Small edits on a minibinder for the bacterial toxin RelE

The target is the addiction module toxin RelE from bacteria; the chain used here may be a single domain of it.

Target sequence: MKLIFDPRAEKFLDKIRDKERTKVFEYILLFEEYGFELDNRYLKKVTKNIWELRPKNIRLFFIKRATNYLIVHAMYKKSQKITKKTLKLLEKRIKSYL

Starting minibinder, 87 residues: MKKKEENLENLSPTELLREMIEIISRIQDSLEKNGKPDPEDVEYVRRLIVRLKEKLKKNPDNKRLYKIFVMLLDIFERLRKKAAKRQ

Every structure and every verdict on binding below is computed, resting on how the modelled interface is rated, and nothing has been measured in a laboratory.

1. Problem: The starting design is the current lead. What happens when E32F + R78Y puts aromatic rings in place of an acid in helix 1 and a base in helix 3?
Solution: The predicted effect is strongly negative, and the lead stays as it was. In the lead, the binder's Glu32 packs on the target's Lys19 and forms a salt bridge with it, while Arg78 forms one with the target's Asp18, despite the like charge of Arg21 nearby. Neither Phe nor Tyr carries a charge, so both salt bridges are lost, a likely cause of the drop. The model does not place either ring reliably, and the two edits cannot be judged separately.

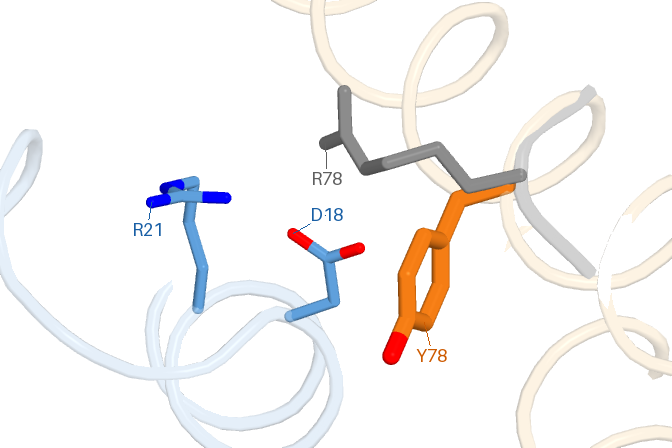
Close-up of R78Y, laid onto the earlier design's pose, with the old side chain in gray, the new one in orange and the target's Asp18 and Arg21 in blue. Only one of the repeated predictions is pictured each time, with dashes for its possible hydrogen bonds; only those that persist from model to model count as bonds in the text.

2. Problem: Arg18 sits in helix 1. Can R18Y replace its long charged chain with an aromatic one?
Solution: This mutant is predicted to bind more weakly than the current lead, so Arg18 is kept. Arg18 packs on the target's Leu29 and makes a salt bridge with its Glu33. Tyr is neutral and cannot make that salt bridge. It is also bulky, and the ring may simply not fit well here, but with no dependable placement for it the contacts cannot settle the matter.

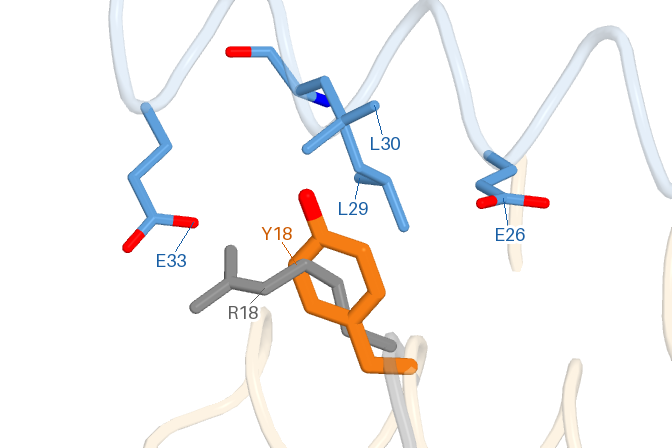
Close-up of R18Y, with the target's Glu26, Leu29, Leu30 and Glu33.

3. Problem: What if two arginines, one in helix 1 and one in helix 3, both become nonpolar, as in R18L + R64M?
Solution: Predicted binding is stronger, and this mutant becomes the current lead. The price is two salt bridges, Arg18 with the target's Glu33 and Arg64 with its Glu32, plus a hydrogen bond from the binder's Gln28 to Thr22. In return, Leu18 packs on the target's Glu26, Leu29 and Leu30, and Met64 packs on its Leu3. The binder's Thr14 and Leu17 also gain packing on Leu29. Nonpolar side chains probably suit the target's leucines better than charged ones do, although the pair does not show which edit matters more.

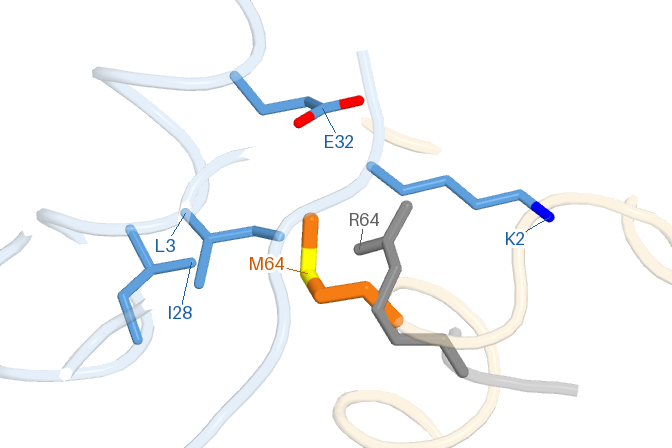
Close-up of R64M, with the target's Lys2, Leu3, Ile28 and Glu32.

4. Problem: L18V trims the new leucine in helix 1, while I75K puts a charge in helix 3. How does L18V + I75K fare?
Solution: It underperforms the current lead in silico by a wide margin and is dropped. Leu18 had packed on the target's Glu26, Leu29 and Leu30, and Ile75 on its Asp18 and Thr22. Val is smaller than Leu, so it probably covers less of the leucine patch. Neither new side chain is placed with confidence, and the share of each edit is unknown.

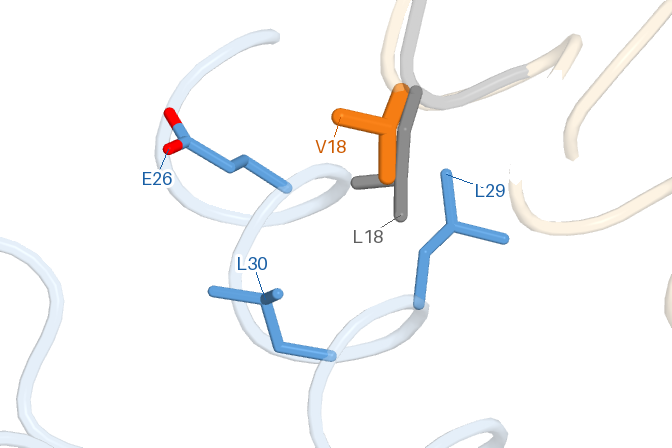
Close-up of L18V, laid onto the earlier design's pose, with the target's Glu26, Leu29 and Leu30.

5. Problem: Does a change of shape at position 18 matter when position 75 turns polar, as in L18I + I75N?
Solution: The predicted effect is negative, and large; the lead is unchanged. Ile18 keeps its packing on the target's Leu29 but loses Glu26 and Leu30. Asn75 still packs on Asp18 but no longer on Thr22. The thinner packing around residue 18 may be part of the reason, but the two edits came together and their effects cannot be divided.

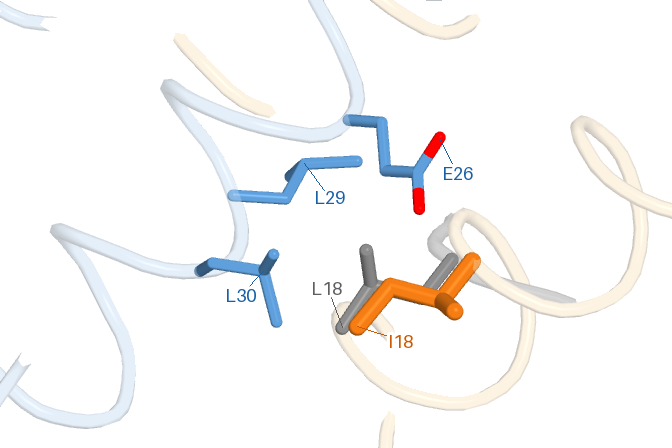
Close-up of L18I, with the target's Glu26, Leu29 and Leu30.

6. Problem: Arg78 lies near the end of helix 3. What does R78F do there on its own?
Solution: The mutant is predicted to bind far more weakly than the current lead, which keeps its arginine. Arg78 forms a salt bridge with the target's Asp18, and Phe78 only grazes that residue. A neutral ring cannot pair with an acid, which is the likely reason for the loss.

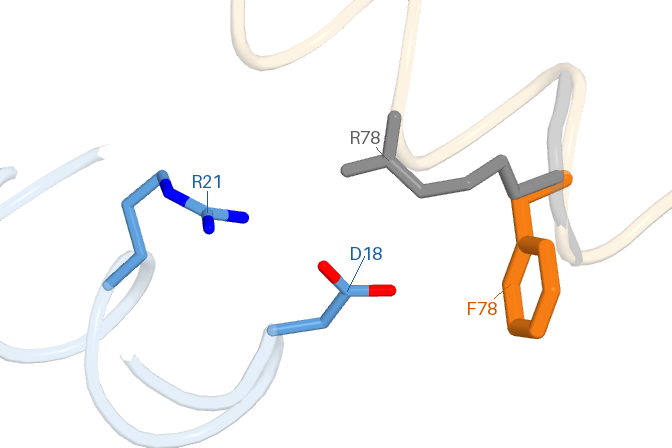
Close-up of R78F, with the target's Asp18 and Arg21.

7. Problem: Leu72, in helix 3, faces an aromatic residue of the target. Is a ring of its own, through L72F, an improvement?
Solution: No: predicted binding is weaker, and Leu72 stays. Locally the edit looks good, since Phe72 packs on the target's Phe25 and also on Thr22. Gln28 gains a hydrogen bond to Thr22 and Met71 packs on Arg21. Yet helix 1 loses contacts: Thr14 with Leu29, Leu18 with Glu26, and Ile21 with Thr22. The larger ring may be gaining its contacts at the expense of these.

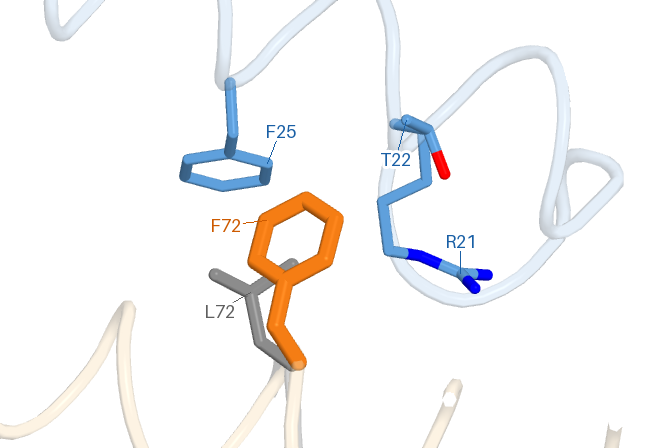
Close-up of L72F, with the target's Arg21, Thr22 and Phe25.

8. Problem: What is left at position 78 if R78A removes most of the side chain?
Solution: The current lead outperforms this mutant in silico, so the edit is not kept. Ala78 has no lasting contact with the target, and the salt bridge with Asp18 is gone. Met71 gains packing on Arg21, but Gln28 loses Lys19, Leu72 loses Phe25 and Ile75 loses Asp18. Ala is short and uncharged, so it probably cannot stand in for Arg.

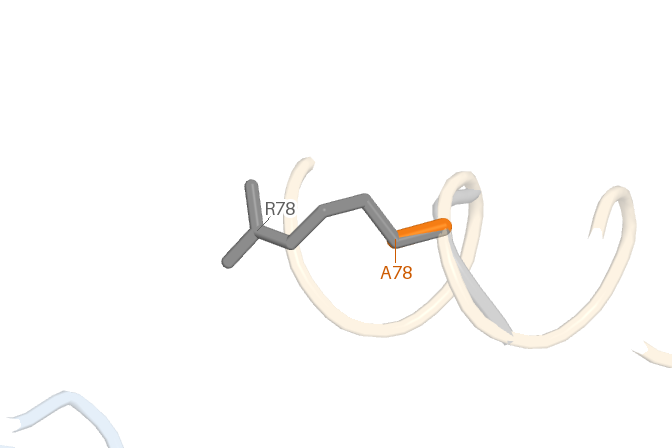
Close-up of R78A, with the old binder laid onto the new pose and no target residue close enough to be drawn.

9. Problem: Could R78H, which swaps Arg for a smaller polar ring, hold the same spot?
Solution: Predicted binding is weaker than for the current lead, and Arg78 remains. His78 does little more than brush the target's Asp18, where Arg78 made a salt bridge. His is mostly uncharged at neutral pH, so it is probably a poor partner for that acid.

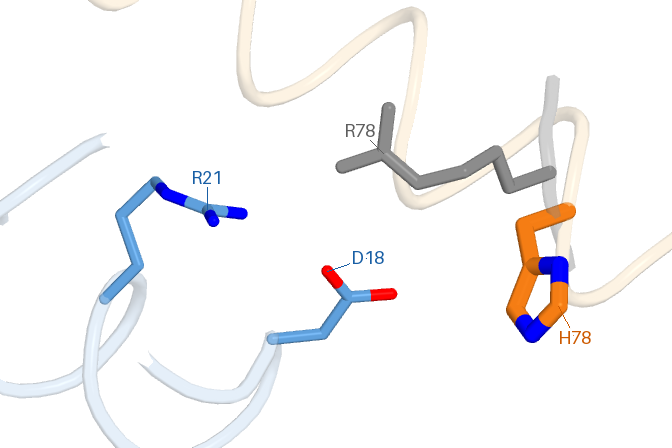
Close-up of R78H, with the target's Asp18 and Arg21.

10. Problem: I21Y enlarges a side chain in helix 1, and L65I reshapes one in helix 3. What does I21Y + L65I do?
Solution: The predicted effect is strongly negative, leaving the lead as it was. Ile21 packs on the target's Thr22, Phe25 and Glu26, whereas Leu65 makes only slight contact with Leu29. Tyr is much larger than Ile and may not fit among those three residues. Neither new side chain has a trustworthy placement, so this stays a guess, and the edits cannot be told apart.

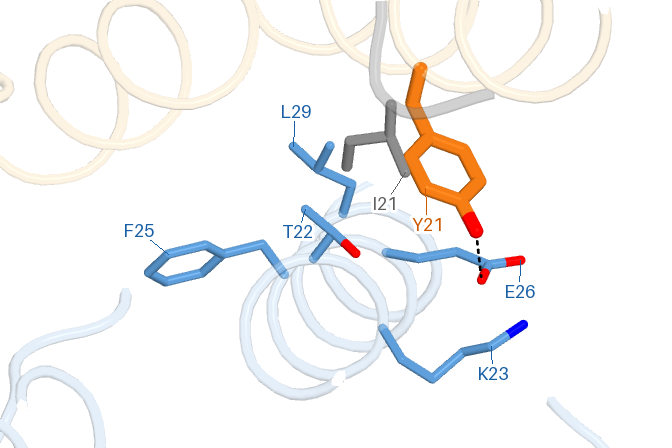
Close-up of I21Y, with the target's Thr22, Lys23, Phe25, Glu26 and Leu29.

11. Problem: Can a polar side chain serve at position 18 while position 72 shrinks, as in L18Q + L72V?
Solution: This pair is predicted to bind more weakly than the current lead and is not carried forward. Gln18 gains a hydrogen bond to the target's Glu33 and keeps Leu29, but gives up Glu26 and Leu30. Val72 still packs on Phe25. Elsewhere contacts are both won and lost, including Thr14's packing on Leu29 and Ile68's on the same residue. One hydrogen bond probably does not repay the lost nonpolar packing, though the edits are not separated.

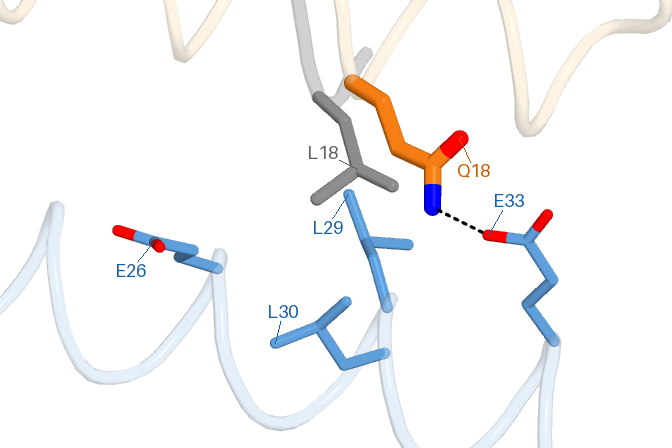
Close-up of L18Q, with the target's Glu26, Leu29, Leu30 and Glu33.

12. Problem: Met is long and flexible like Arg but has no charge. Is length enough at position 78, in R78M?
Solution: The mutant underperforms badly in silico, and the current lead keeps Arg78. Met78 scarcely meets the target's Asp18, and Ile75 loses its packing on that residue too. Similar length without the positive charge is apparently not enough.

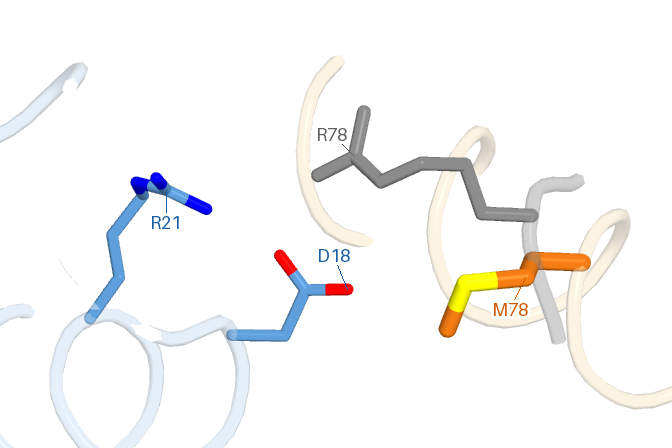
Close-up of R78M, with the target's Asp18 and Arg21.

13. Problem: What does I75T, a smaller and more polar side chain in helix 3, change?
Solution: Almost nothing: the predicted effect is neutral, and the lead stays with Ile75. Thr75 still packs on the target's Asp18 but not on Thr22, while the binder's Asn62 gains packing on Lys2. Thr is small and only mildly polar, which may be why it is tolerated.

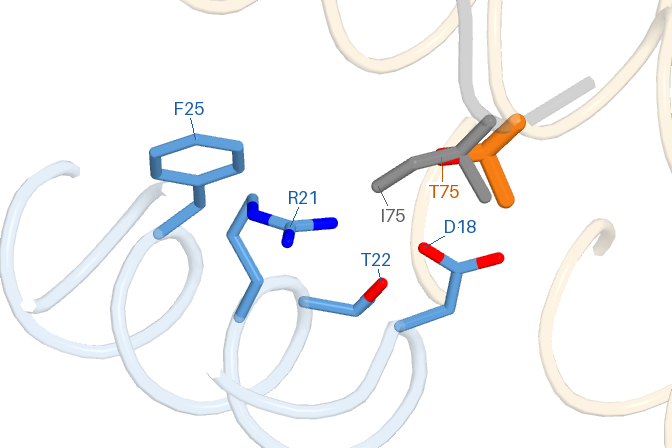
Close-up of I75T, with the target's Asp18, Arg21, Thr22 and Phe25.

14. Problem: L18P + I21A alters two neighbouring contact positions in helix 1. Does the interface survive?
Solution: Predicted binding is much weaker, and neither edit is kept. Leu18 had packed on the target's Glu26, Leu29 and Leu30, and Ile21 on its Thr22, Phe25 and Glu26. Pro tends to disrupt helices, and Ala offers little surface, so both probably contribute. The model finds no reliable placement for either, and their shares are unknown.

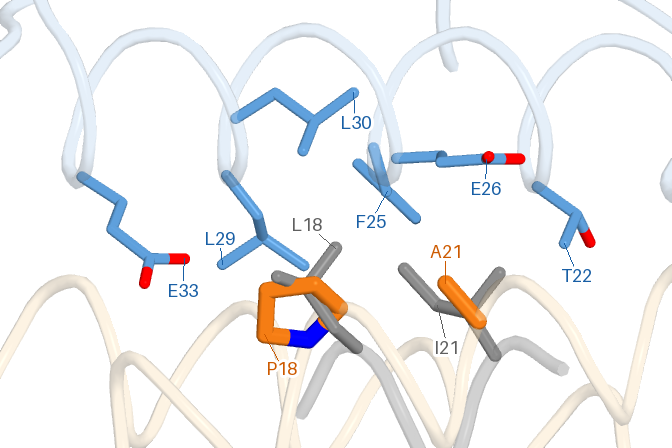
Close-up of L18P and I21A, with the target's Thr22, Phe25, Glu26, Leu29, Leu30 and Glu33.

15. Problem: Met71, in helix 3, packs against the target with a flexible nonpolar chain. What does M71H bring instead?
Solution: It outperforms the previous best in silico by a wide margin and becomes the current lead. Met71 packed only on the target's Phe25. His71 keeps that contact, adds packing on Arg21 and makes a hydrogen bond to Thr22. Lys67 also gains packing on Phe25, while Ile21 and Leu72 lose theirs. His is both aromatic and polar, which probably suits this mixed surface.

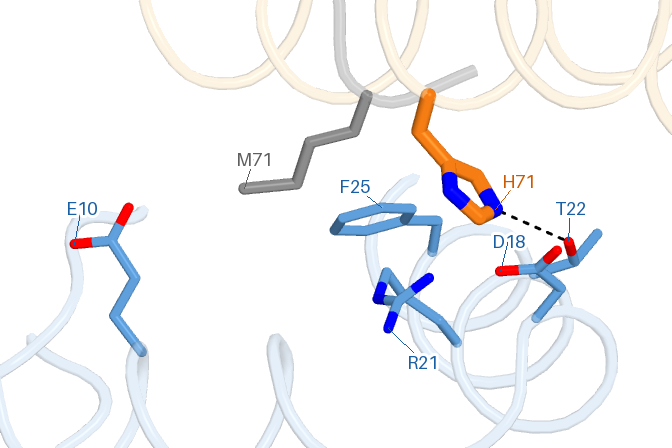
Close-up of M71H, with the target's Glu10, Asp18, Arg21, Thr22 and Phe25.

16. Problem: With His71 in place, can the design spare two larger side chains, in L18A + R78S?
Solution: It is predicted to bind far more weakly than the current lead, so both residues stay. Ala18 only skims the target's Leu29, where Leu18 also covered Glu26 and Leu30. Ser78 has no stable contact, and the salt bridge with Asp18 disappears. Both replacements are small and uncharged, a likely cause, though the pair hides which loss costs more.

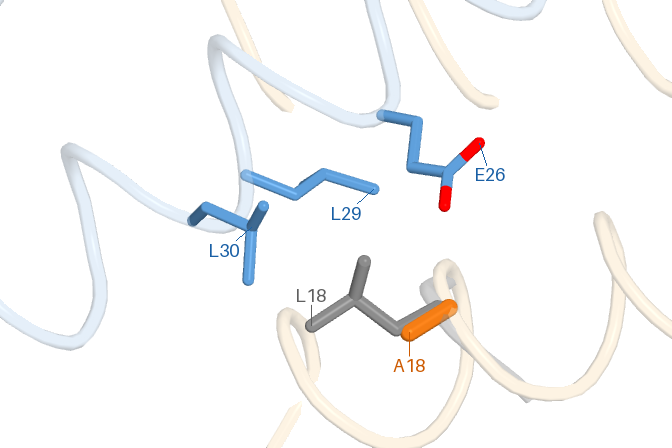
Close-up of L18A, with the target's Glu26, Leu29 and Leu30.

17. Problem: Leu65, in helix 3, lies at the fringe of the interface. Does L65V, a slight trim, matter?
Solution: Predicted binding is weaker, and Leu65 is retained. Its light touch on the target's Leu29 vanishes with the smaller Val. Ile21 regains packing on Phe25, but Lys67 loses that residue and His71 loses its hydrogen bond to Thr22. These shifts may explain the result better than the small direct loss.

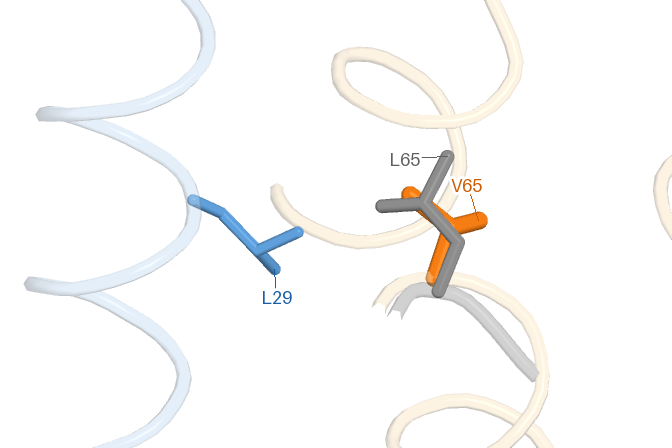
Close-up of L65V, with the target's Leu29.

18. Problem: I21V trims helix 1 while K67L removes a charge from helix 3. What does I21V + K67L do?
Solution: The predicted effect is positive, and this mutant becomes the current lead. Val21 keeps the target's Glu26 but loses Thr22. Leu67 gives up a salt bridge with Glu10 and packing on Phe25, yet still packs on Glu10 and now reaches Phe5. Met64 adds Ile4, Ile68 adds Ile28, and Gln28 gains a hydrogen bond to Thr22 as His71 loses its own. A nonpolar Leu probably suits Phe5, but the credit cannot be split between the edits.

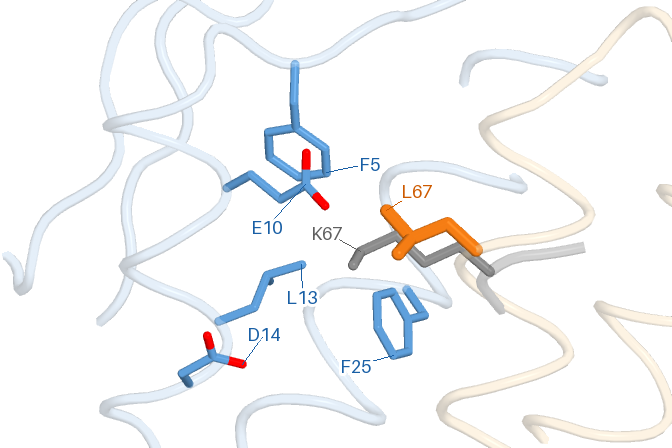
Close-up of K67L, with the target's Phe5, Glu10, Leu13, Asp14 and Phe25.

19. Problem: E19L + E32D changes two acids in helix 1, removing one and shortening the other. Does the prediction move?
Solution: Hardly: this mutant is level with the current lead, which is kept. Residue 19 has no steady contact with the target before or after. Asp32 preserves the salt bridge that Glu32 makes with the target's Lys19. The retained negative charge probably matters more than the length of the side chain.

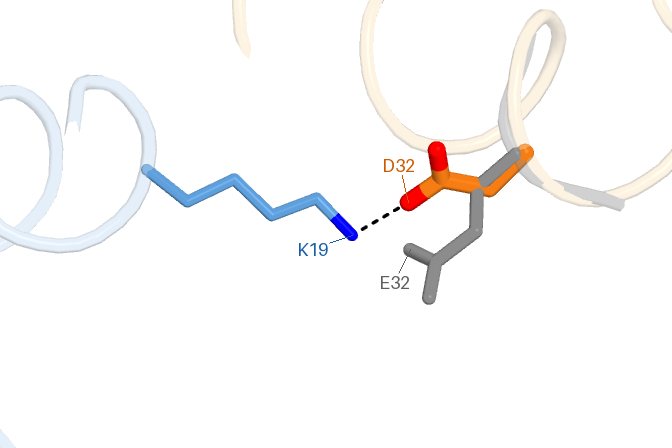
Close-up of E32D, with the target's Lys19.

The overall best is therefore the mutant from trial 18, which carries R18L + R64M + M71H + I21V + K67L. It is predicted to bind far more tightly than the starting design, and its modelled interface is confident.

Final sequence: MKKKEENLENLSPTELLLEMVEIISRIQDSLEKNGKPDPEDVEYVRRLIVRLKEKLKKNPDNKMLYLIFVHLLDIFERLRKKAAKRQ

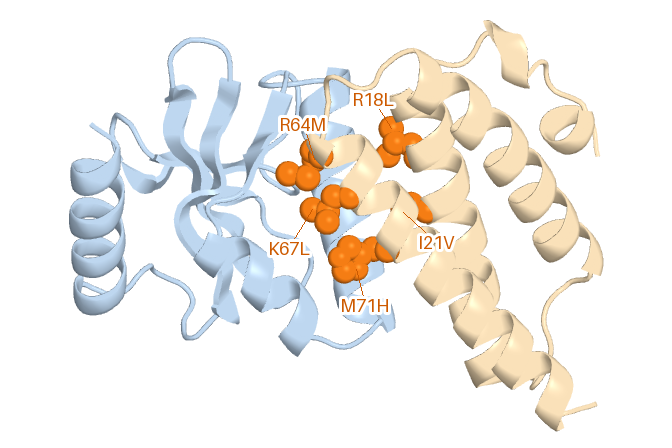
The whole final complex, with the target in pale blue, the binder in pale orange and the side chains that differ from the start as orange spheres.

What this target wants from a binder

The predictions favor a nonpolar core with charges at its edge. In helix 1, position 18 favors Leu, which packs on the target's Leu29 and Leu30. Tyr alone did worse than the original Arg, and Val, Ile, Gln, Ala and Pro all fell short of Leu, though always alongside a second edit. In helix 3, Met64 and Leu67 cover the target's Leu3, Ile4 and Phe5, but each arrived with a partner, so their individual worth is unproven.

Around the target's Phe25, keep Leu72, since Phe is predicted to be worse, and use His at 71, the clearest single gain. Leu65 is also worth keeping, despite its slight contact. Position 75 accepts Ile or Thr; Lys and Asn appeared only in losing pairs. At 21, Val is acceptable in the final design, while Tyr and Ala appeared only in pairs that did worse.

At the edge, Arg78 should stay to meet the target's Asp18: Phe, Ala, His and Met each weakened the prediction on their own. Position 32 favors an acid, Glu or Asp, facing Lys19. What to avoid, then, is an uncharged residue at 78, a bulky ring at 18 or 72, and any trade of Leu18 for a smaller or polar side chain.